# Study guide: a nanobody on an Acidobacteriota isomerase

Target, N-(5'-phosphoribosyl)anthranilate isomerase from Acidobacteriota (possibly one domain of it): MTWIKICGTTNVSDALTAVDAGADAVGFVFFEGSPRKVNKETARDIVSQLPDHVEKVGVFVNPEQGQVVDTVNEVRLTATQCRLQRPANGPAEGERFYQPIRILVPLSVPLLLQDENRLRGLIADFSRVADEANRPGRPKKSNQLDTFLLDSGTPQEPGGTGKKFDWQRIAPLVQIMNKSVKVVIAGGLTPDNIAEAMRILRPWGVDVASGVEVEPGKKDPGKVRVNSSICCGLTQAGPRRYFSLAV

Starting binder, a nanobody (VHH): QVQLVESGGGLVQAGGSLRLSCAASGSISFINYRGWYRQAPGKERELVAAIDFNYETNYADSVKGRFTISRDNAKNTVYLQMNSLKPEDTAVYYCNFLNIYLGDGTFRSDDYWGKGTPVTVSS

In silico complex, binder last:
């Protein structure tokens, strides 16, 4: 089953709609300049009303020192998605999450495709990751960086542009990544294009924000349900099957 | 336990070029930042260029268009191509690796520095 994240959740009704439609995760935006930004108090109130099995993802861009850990712990997030430029200092020593957290590591597809040496470099990097992951005698795979999110964001437009990227050109990287890590595809996904993205890339998961909205920060329940139904049907390999996820 | 070795510094005339290299030994995390800093006599150390694990780059305004940072993860190296050098680029250049560790209930970093390589640009 494809892992489904609905990002940019700003209110309880939209979060519950996403969960009822079969989302595995909901996302909350904590960076300035996003029309989907929420404060910690709003996010905590929403999170307290969500089932435990749903992941709660905090999205950060260049967070201040201590902000990630404080927000995770106060809101009770289960995962983070952080876009970092070179931090002036590293994270504060001794900071601790209240529990183990899933880390979604963003990769900018537009920047990778601008320079074939970058793309080739990452293919080589992930080839080495795959070789090490499969080496005999390795005792643990848990708690390592295993989830990567490919998106259309750039430093100038970090929240996603509503534009899809060239799935065919990035497919060789995704193929090697799939051997050892979980790949989430984001950026410009809509009910109209998500089936093609999934067929080309065969990702572990998908992340949708603006493609299922009425306006920034407000979800369209019908689009959310159609998006989840398409994702569920395609991953089951065979006749389409509807349960409570199809509306 | 990570050691950094810079090379490629020296004396060059204004308008010339140099290529700095820095090789790391030891264990490097997947999420890492590599960079070049410089310090002129009597000045504070300043960032020249940085490159992250996603190959995104950042440059000081004074070097944009003249300097290019790159990395080679198979060799655990970072490079600085310095073109159109000016007397004000004269400094000791330091290599830096910043390793970010996540996932064991902590969020921490380890910061490593080279000993520096002098660059002198004569007019």
């Amino acid at each position: 089953m494809t892992w489904i994240k609905i990002c940019g959740t700003t209110n309880v009704s939209d979060a519950l709609t996403a969960v009822d439609a079969g989302a595995d995760a909901v996302g909350f935006v904590f960076f300035e300049g996003s029309p989907r930004k929420v404060n910690k108090e709003t996010a905590r109130d929403i999170v307290s009303q969500l089932p435990d099995h749903v992941e709660k993802v905090g999205v950060f861009v260049n967070p201040e020192q201590g902000q990630v850990v404080d927000t995770v712990n106060e809101v009770r997030l289960t995962a983070t998605q952080c876009r970092l430029q070179r931090p002036a200092n590293g994270p504060a020593e001794g900071e601790r999450f209240y529990q183990p957290i899933r880390i979604l590591v963003p990769l900018s597809v537009p920047l990778l495709l601008q320079d074939e040496n970058r793309l080739r470099g990452l293919i080589a990097d992930f080839s080495r990751v795959a070789d090490e992951a499969n080496r005999p005698g390795r005792p643990k795979k848990s708690n390592q960086l295993d989830t990567f999110l490919l998106d259309s964001g750039t430093p100038q437009e970090p929240g996603g542009t509503g534009k899809k990227f060239d799935w065919q050109r990035i497919a060789p990287l995704v193929q090697i990544m799939n051997k050892s890590v979980k790949v989430v595809i984001a950026g410009g996904l809509t009910p109209d294009n998500i089936a093609e993205a999934m067929r080309i890339l065969r990702p572990w998961g998908v992340d949708v924000a603006s493609g299922v909205e009425v306006e920034p920060g407000k979800k369209d329940p019908g689009k959310v349900r159609v998006n989840s139904s398409i994702c569920c049907g395609l991953t089951q390999a065979g006749p389409r099957r509807y349960f409570s996820l199809a509306v | 336990q990570v050691q950094l070795v810079e090379s490629g510094g020296g004396l060059v005339q204004a308008g010339g070029s140099l290529r700095l290299s820095c090789a790391a030994s030891g264990s490097i995390s997947f999420i890492n930042y590599r960079g070049w800093y410089r310090q002129a006599p009597g000045k504070e150390r300043e960032l020249v260029a940085a490159i992250d694990f996603n190959y995104e780059t950042n440059y000081a305004d004074s070097v944009k268009g003249r300097f290019t940072i790159s990395r080679d993860n198979a060799k655990n190296t970072v490079y600085l191509q310095m073109n159109s050098l000016k007397p004000e680029d004269t400094a000791v250049y330091y290599c830096n690796f910043l390793n970010i560790y996540l996932g064991d209930g902590t969020f921490r970093s380890d910061d490593y520095w080279g000993k520096g390589t002098p660059v002198t640009v004569s007019s």

Numbering runs sequentially along each chain, not by an antibody scheme.

The target is an enzyme of tryptophan biosynthesis. The site has a greasy center, built from strand residues V105 and L107, helix residues L111, L122, F126 and V129, and F148. Charged residues R83, R118 and D125 lie among them, and a loop from G90 to F97 runs along one side.

In the starting binder, CDR1 places F30, I31 and Y33 on greasy target surface. In CDR2, F53 and N54 meet the strand residues V105 and L107, Y55 meets the helix around R118, and E56 pairs with R83. In CDR3, F107 sits against V69, P91 and F97. Structures and outcomes here are all computed, the outcomes from how a structure prediction model scores each interface; nothing is measured.

In each question, "the parent" is the best design so far.

## Design 1: T106I and R108K

Both positions are in CDR3. T106 of the binder rests against target R96, and R108 only grazes P91. Is this binder improved by T to I at position 106 together with R to K at position 108?

Result: It appears not; predicted binding is about the same, and the parent stays. I106 still rests against R96, and K108 has only a slight contact, now with E93. N54 gains a side-chain hydrogen bond to the backbone of S108. The likely reason for the small effect is that both replacements keep much of the old character: I106 still covers R96, and K108 keeps its positive charge.

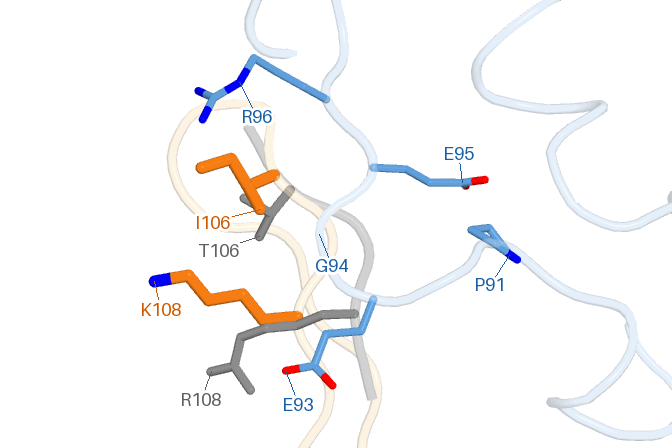
Close-up of T106I and R108K, with the old side chains gray, the new ones orange and target residues P91, E93, G94, E95 and R96 blue. Throughout, dashed lines are the polar contacts of just the one model drawn; a bond that most other predictions lack is treated as absent in the text.

## Design 2: I31A

I31, in CDR1, lies against V105 and L145 of the target. Should I to A at position 31 be considered a gain-of-binding variant?

Result: No, it probably loses binding in the prediction, and the parent stays. A31 loses V105 and keeps only a faint touch on L145. Alanine is probably too small to cover this greasy surface.

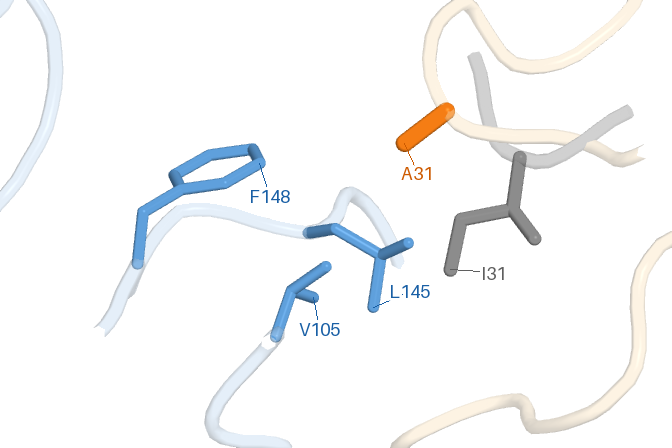
Close-up of I31A with target residues V105, L145 and F148.

## Design 3: F30M and R108L

F30, in CDR1, sits on F126, V129 and F148, while R108 in CDR3 has its slight contact with P91. Is this binder a worse binder than the parent after F to M at position 30 and R to L at position 108?

Result: Yes, it is predicted to bind worse, so the parent stays. M30 keeps F126 and V129 and adds D125, but loses F148. L108 has no steady target contact, and Y55 no longer reaches L122. One plausible factor is the loss of an aromatic ring at position 30, but the two replacements came together and cannot be separated here.

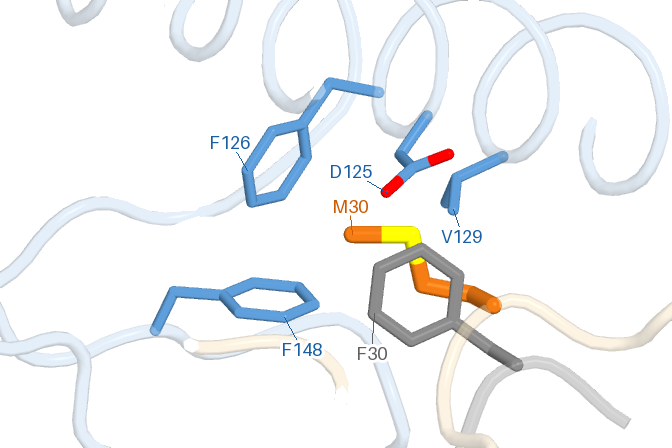
Close-up of F30M with target residues D125, F126, V129 and F148.

## Design 4: F30L

The parent still has F30 against F126, V129 and F148. Rank F to L at position 30 against the parent: which binds the target more strongly?

Result: Neither; the two look equivalent in the prediction, and the parent stays. L30 keeps all three contacts. F53 adds L122 and F126, and L102 gains a backbone-to-backbone hydrogen bond with N143, though these extras bring no visible benefit. Leucine is probably greasy and large enough to stand in for phenylalanine here.

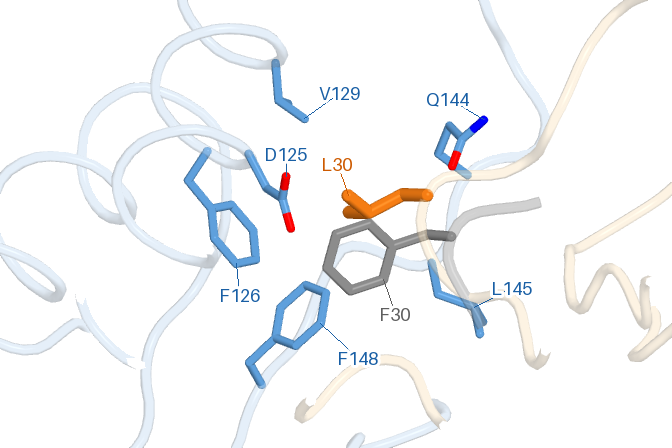
Close-up of F30L with target residues D125, F126, V129, Q144, L145 and F148.

## Design 5: Y55A

Y55, in CDR2, rests on R118, G121 and L122 and hydrogen-bonds D125, while its backbone hydrogen-bonds R118. Would Y to A at position 55 compromise the hold of the binder on the target?

Result: Yes, very likely; predicted binding is far worse, and the parent stays. The model gives no placement reliable enough to read contacts for A55. The likely reason is that alanine has neither the ring to cover the helix nor a polar group to bond D125.

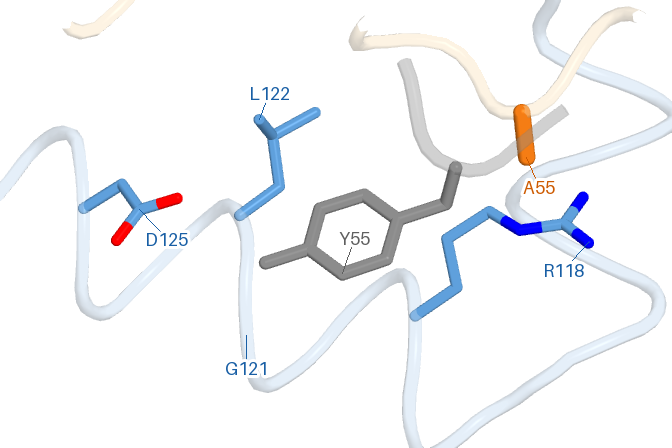
Close-up of Y55A with target residues R118, G121, L122 and D125.

## Design 6: D104T

D104, in CDR3, has only a slight contact with R96. Is this binder improved by D to T at position 104?

Result: It appears not; predicted binding barely changes, and the parent stays. T104 now lies against P100 and shares a backbone-to-backbone hydrogen bond with I101, while T106 lets go of R96. The gains and the loss may offset each other.

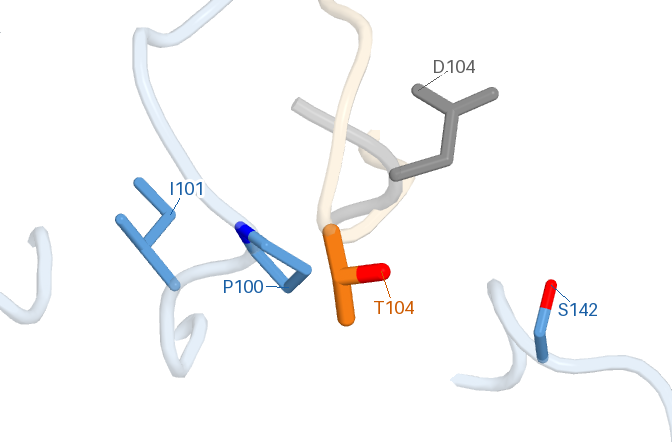
Close-up of D104T, the old binder laid onto the new pose, with target residues P100, I101 and S142.

## Design 7: I31N

I31 in the parent still covers V105 and L145. Should I to N at position 31 be considered a gain-of-binding variant?

Result: No, it loses binding in the prediction, and the parent stays. N31 keeps L145 but loses V105. Asparagine is polar, which probably suits this greasy surface poorly.

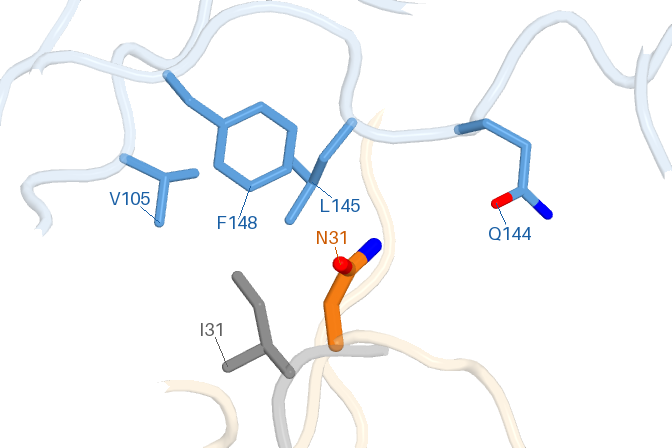
Close-up of I31N with target residues V105, Q144, L145 and F148.

## Design 8: E56M and G103L

E56, in CDR2, forms a salt bridge with R83 and touches L111. G103, in CDR3, has no steady target contact. Is this binder a worse binder than the parent after E to M at position 56 and G to L at position 103?

Result: No, it is predicted to bind better, and it becomes the new parent. The pose shifts. M56 lies against R83, Q85, L111, T154 and P155, while L103 still has no steady contact. N54 now touches S108 and hydrogen-bonds its backbone, L47 reaches R86, and N73 loses D125. The long, greasy methionine may cover more surface than the glutamate did, but the pair does not show which replacement matters.

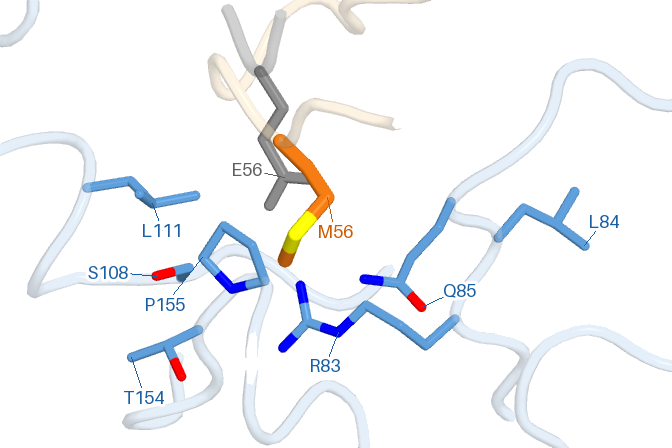
Close-up of E56M with target residues R83, L84, Q85, S108, L111, T154 and P155.

## Design 9: M56E and N58K

The parent has M56 spread over R83, Q85, L111, T154 and P155, and N58, also in CDR2, against Q85. Rank M to E at position 56 with N to K at position 58 against the parent: which binds the target more strongly?

Result: The parent does, by prediction, and it stays. E56 makes only faint contacts, with L84, L111, R118 and P155, and does not recover the salt bridge with R83. K58 has no steady contact. N73 regains D125, but Y33 loses L84 and A50 loses P87. Less greasy cover at position 56 is a likely factor, though N58K may contribute.

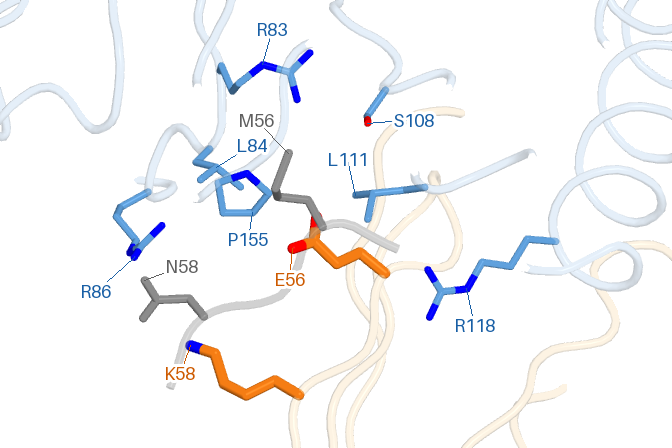
Close-up of M56E and N58K with target residues R83, L84, R86, S108, L111, R118 and P155.

## Design 10: F53I and Y55V

Both positions are in CDR2. F53 rests on V105 and L107, and Y55 on R118. Would F to I at position 53 and Y to V at position 55 compromise the hold of the binder on the target?

Result: Yes, very likely; predicted binding is far worse, and the parent stays. The pose shifts. I53 keeps L107 and swaps V105 for L122, and V55 still touches R118. R71 gains a salt bridge with D125, yet F30 loses D125 and I31 loses L145 and F148. Removing two aromatic rings at once probably hurts, but their shares cannot be told apart.

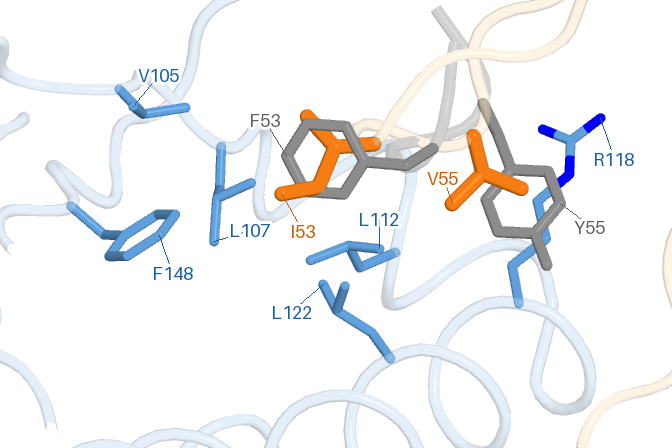
Close-up of F53I and Y55V with target residues V105, L107, L112, R118, L122 and F148.

## Design 11: Y33D

Y33, in CDR1, lies against L84 and P87. Is this binder improved by Y to D at position 33?

Result: It appears not; predicted binding worsens, and the parent stays. D33 only grazes L84, the pose shifts, M56 loses Q85, and L102 loses Q144 and L145. A small, charged side chain is probably a poor cover for leucine and proline.

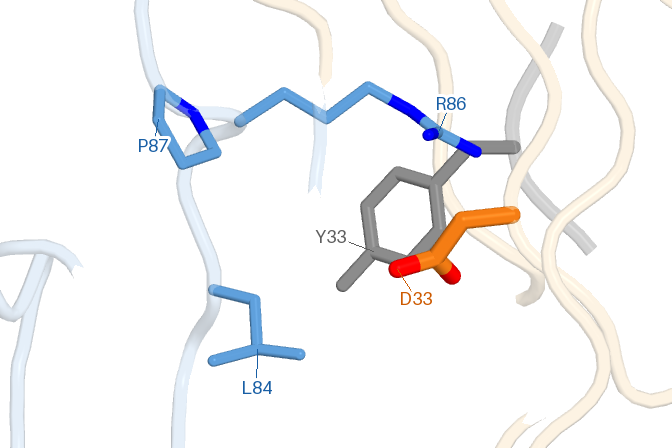
Close-up of Y33D with target residues L84, R86 and P87.

## Design 12: S109R

S109, near the end of CDR3, hydrogen-bonds the backbone of G90 through its side chain. Should S to R at position 109 be considered a gain-of-binding variant?

Result: Yes, it gains binding in the prediction and becomes the new parent. The R109 side chain hydrogen-bonds the backbones of P87, G90 and P91 and lies against A92 and E93, while its own backbone hydrogen-bonds E93. The pose shifts: T106 reaches G94, and L47 loses R86. The likely reason is that arginine is longer, with more hydrogen-bonding capacity and a charge that suits nearby E93.

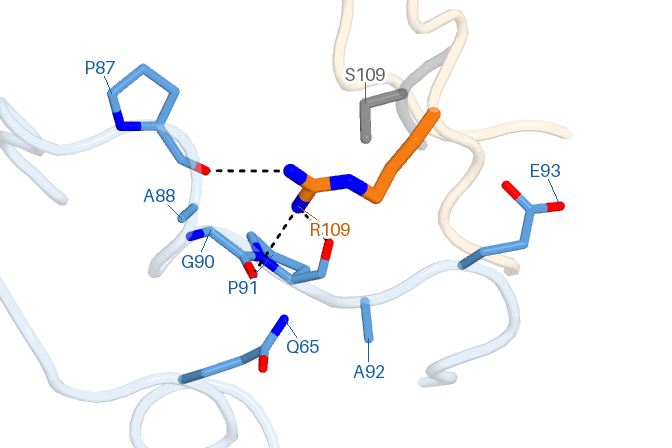
Close-up of S109R with target residues Q65, P87, A88, G90, P91, A92 and E93.

## Design 13: Y55W

Y55 in the current parent rests on L112 and R118. Is this binder a worse binder than the parent after Y to W at position 55?

Result: No, it is predicted to bind better, and it becomes the new parent. W55 keeps L112 and R118 and adds L122, while F30 loses F148. Tryptophan's larger aromatic surface probably covers more of the helix.

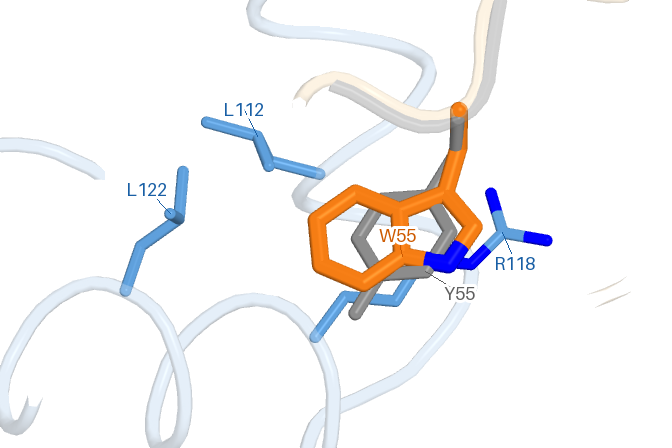
Close-up of Y55W with target residues L112, R118 and L122.

## Design 14: F107W

F107, in CDR3, sits against V69, P91, E95 and F97, and its backbone hydrogen-bonds the backbones of G94 and E95. Rank F to W at position 107 against the parent: which binds the target more strongly?

Result: The parent does, by prediction, and it stays. W107 keeps the backbone bonds and most contacts but loses V69. The bulkier ring system may simply fit less well here.

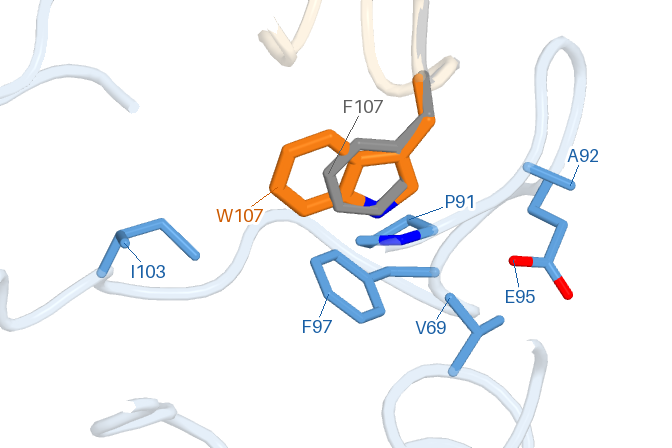
Close-up of F107W with target residues V69, P91, A92, E95, F97 and I103.

## Design 15: N54L

N54, in CDR2, touches L107 and S108, and its side chain hydrogen-bonds the backbone of S108. Would N to L at position 54 compromise the hold of the binder on the target?

Result: Yes, very likely; predicted binding is far worse, and the parent stays. L54 touches V105 and L107 but loses S108. W55 gains G121 and a hydrogen bond to D125, while Y33 loses L84, A50 loses P87 and F53 loses L107. Leucine's side chain cannot form the lost hydrogen bond, which is the likely reason.

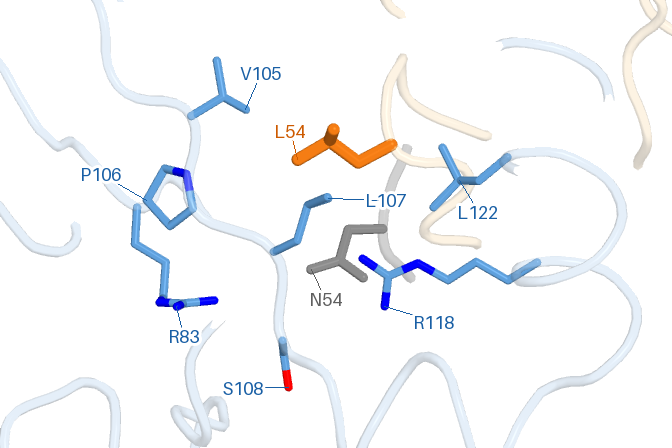
Close-up of N54L with target residues R83, V105, P106, L107, S108, R118 and L122.

## The final design

The best design is the parent left by Design 13. It carries Y55W, E56M, G103L and S109R, and is predicted to bind far better than the starting binder.

Final binder: QVQLVESGGGLVQAGGSLRLSCAASGSISFINYRGWYRQAPGKERELVAAIDFNWMTNYADSVKGRFTISRDNAKNTVYLQMNSLKPEDTAVYYCNFLNIYLLDGTFRRDDYWGKGTPVTVSS

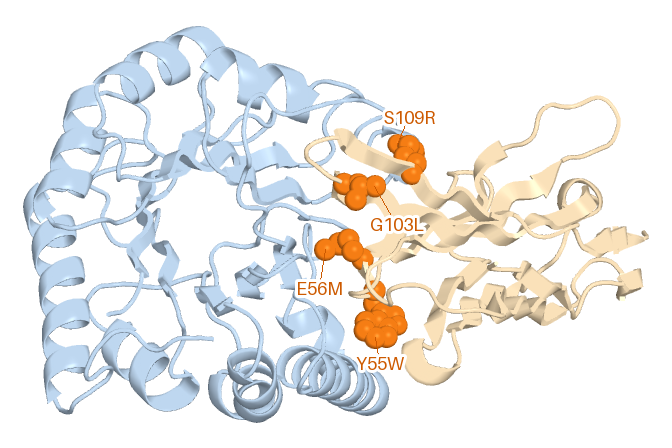
The whole final complex, target pale blue and binder pale orange, with the side chains that differ from the start as orange spheres.

## What this target wants from a binder

The predictions favor a greasy, aromatic CDR2. Position 55 wants a large aromatic ring over R118 and L122: tryptophan does better than tyrosine, and alanine does far worse. Position 54 wants asparagine, whose side chain can bond the backbone of S108; greasy leucine costs a great deal. Position 56 seems to prefer methionine to glutamate, although both tests there included a second replacement. Keeping F53 is prudent, but it was replaced only alongside Y55.

In CDR1, position 31 wants a greasy side chain larger than alanine, and asparagine does not serve. Position 33 favors tyrosine over aspartate against L84 and P87. Position 30 accepts leucine as well as phenylalanine; methionine remains uncertain, because it was tried only with a change at 108.

In CDR3, position 109 favors a long, positively charged arginine that can bond the loop backbone near G90 and E93. Position 107 favors phenylalanine over the larger tryptophan. Position 104 tolerates threonine, at least in the starting binder.

What to avoid, then, is shrinking or charging the side chains that cover greasy surface, and giving up the hydrogen bond at position 54. Bigger is not always better: extra aromatic size helps at 55 but not at 107. All of this is computed, and whether any of these designs really binds is unknown.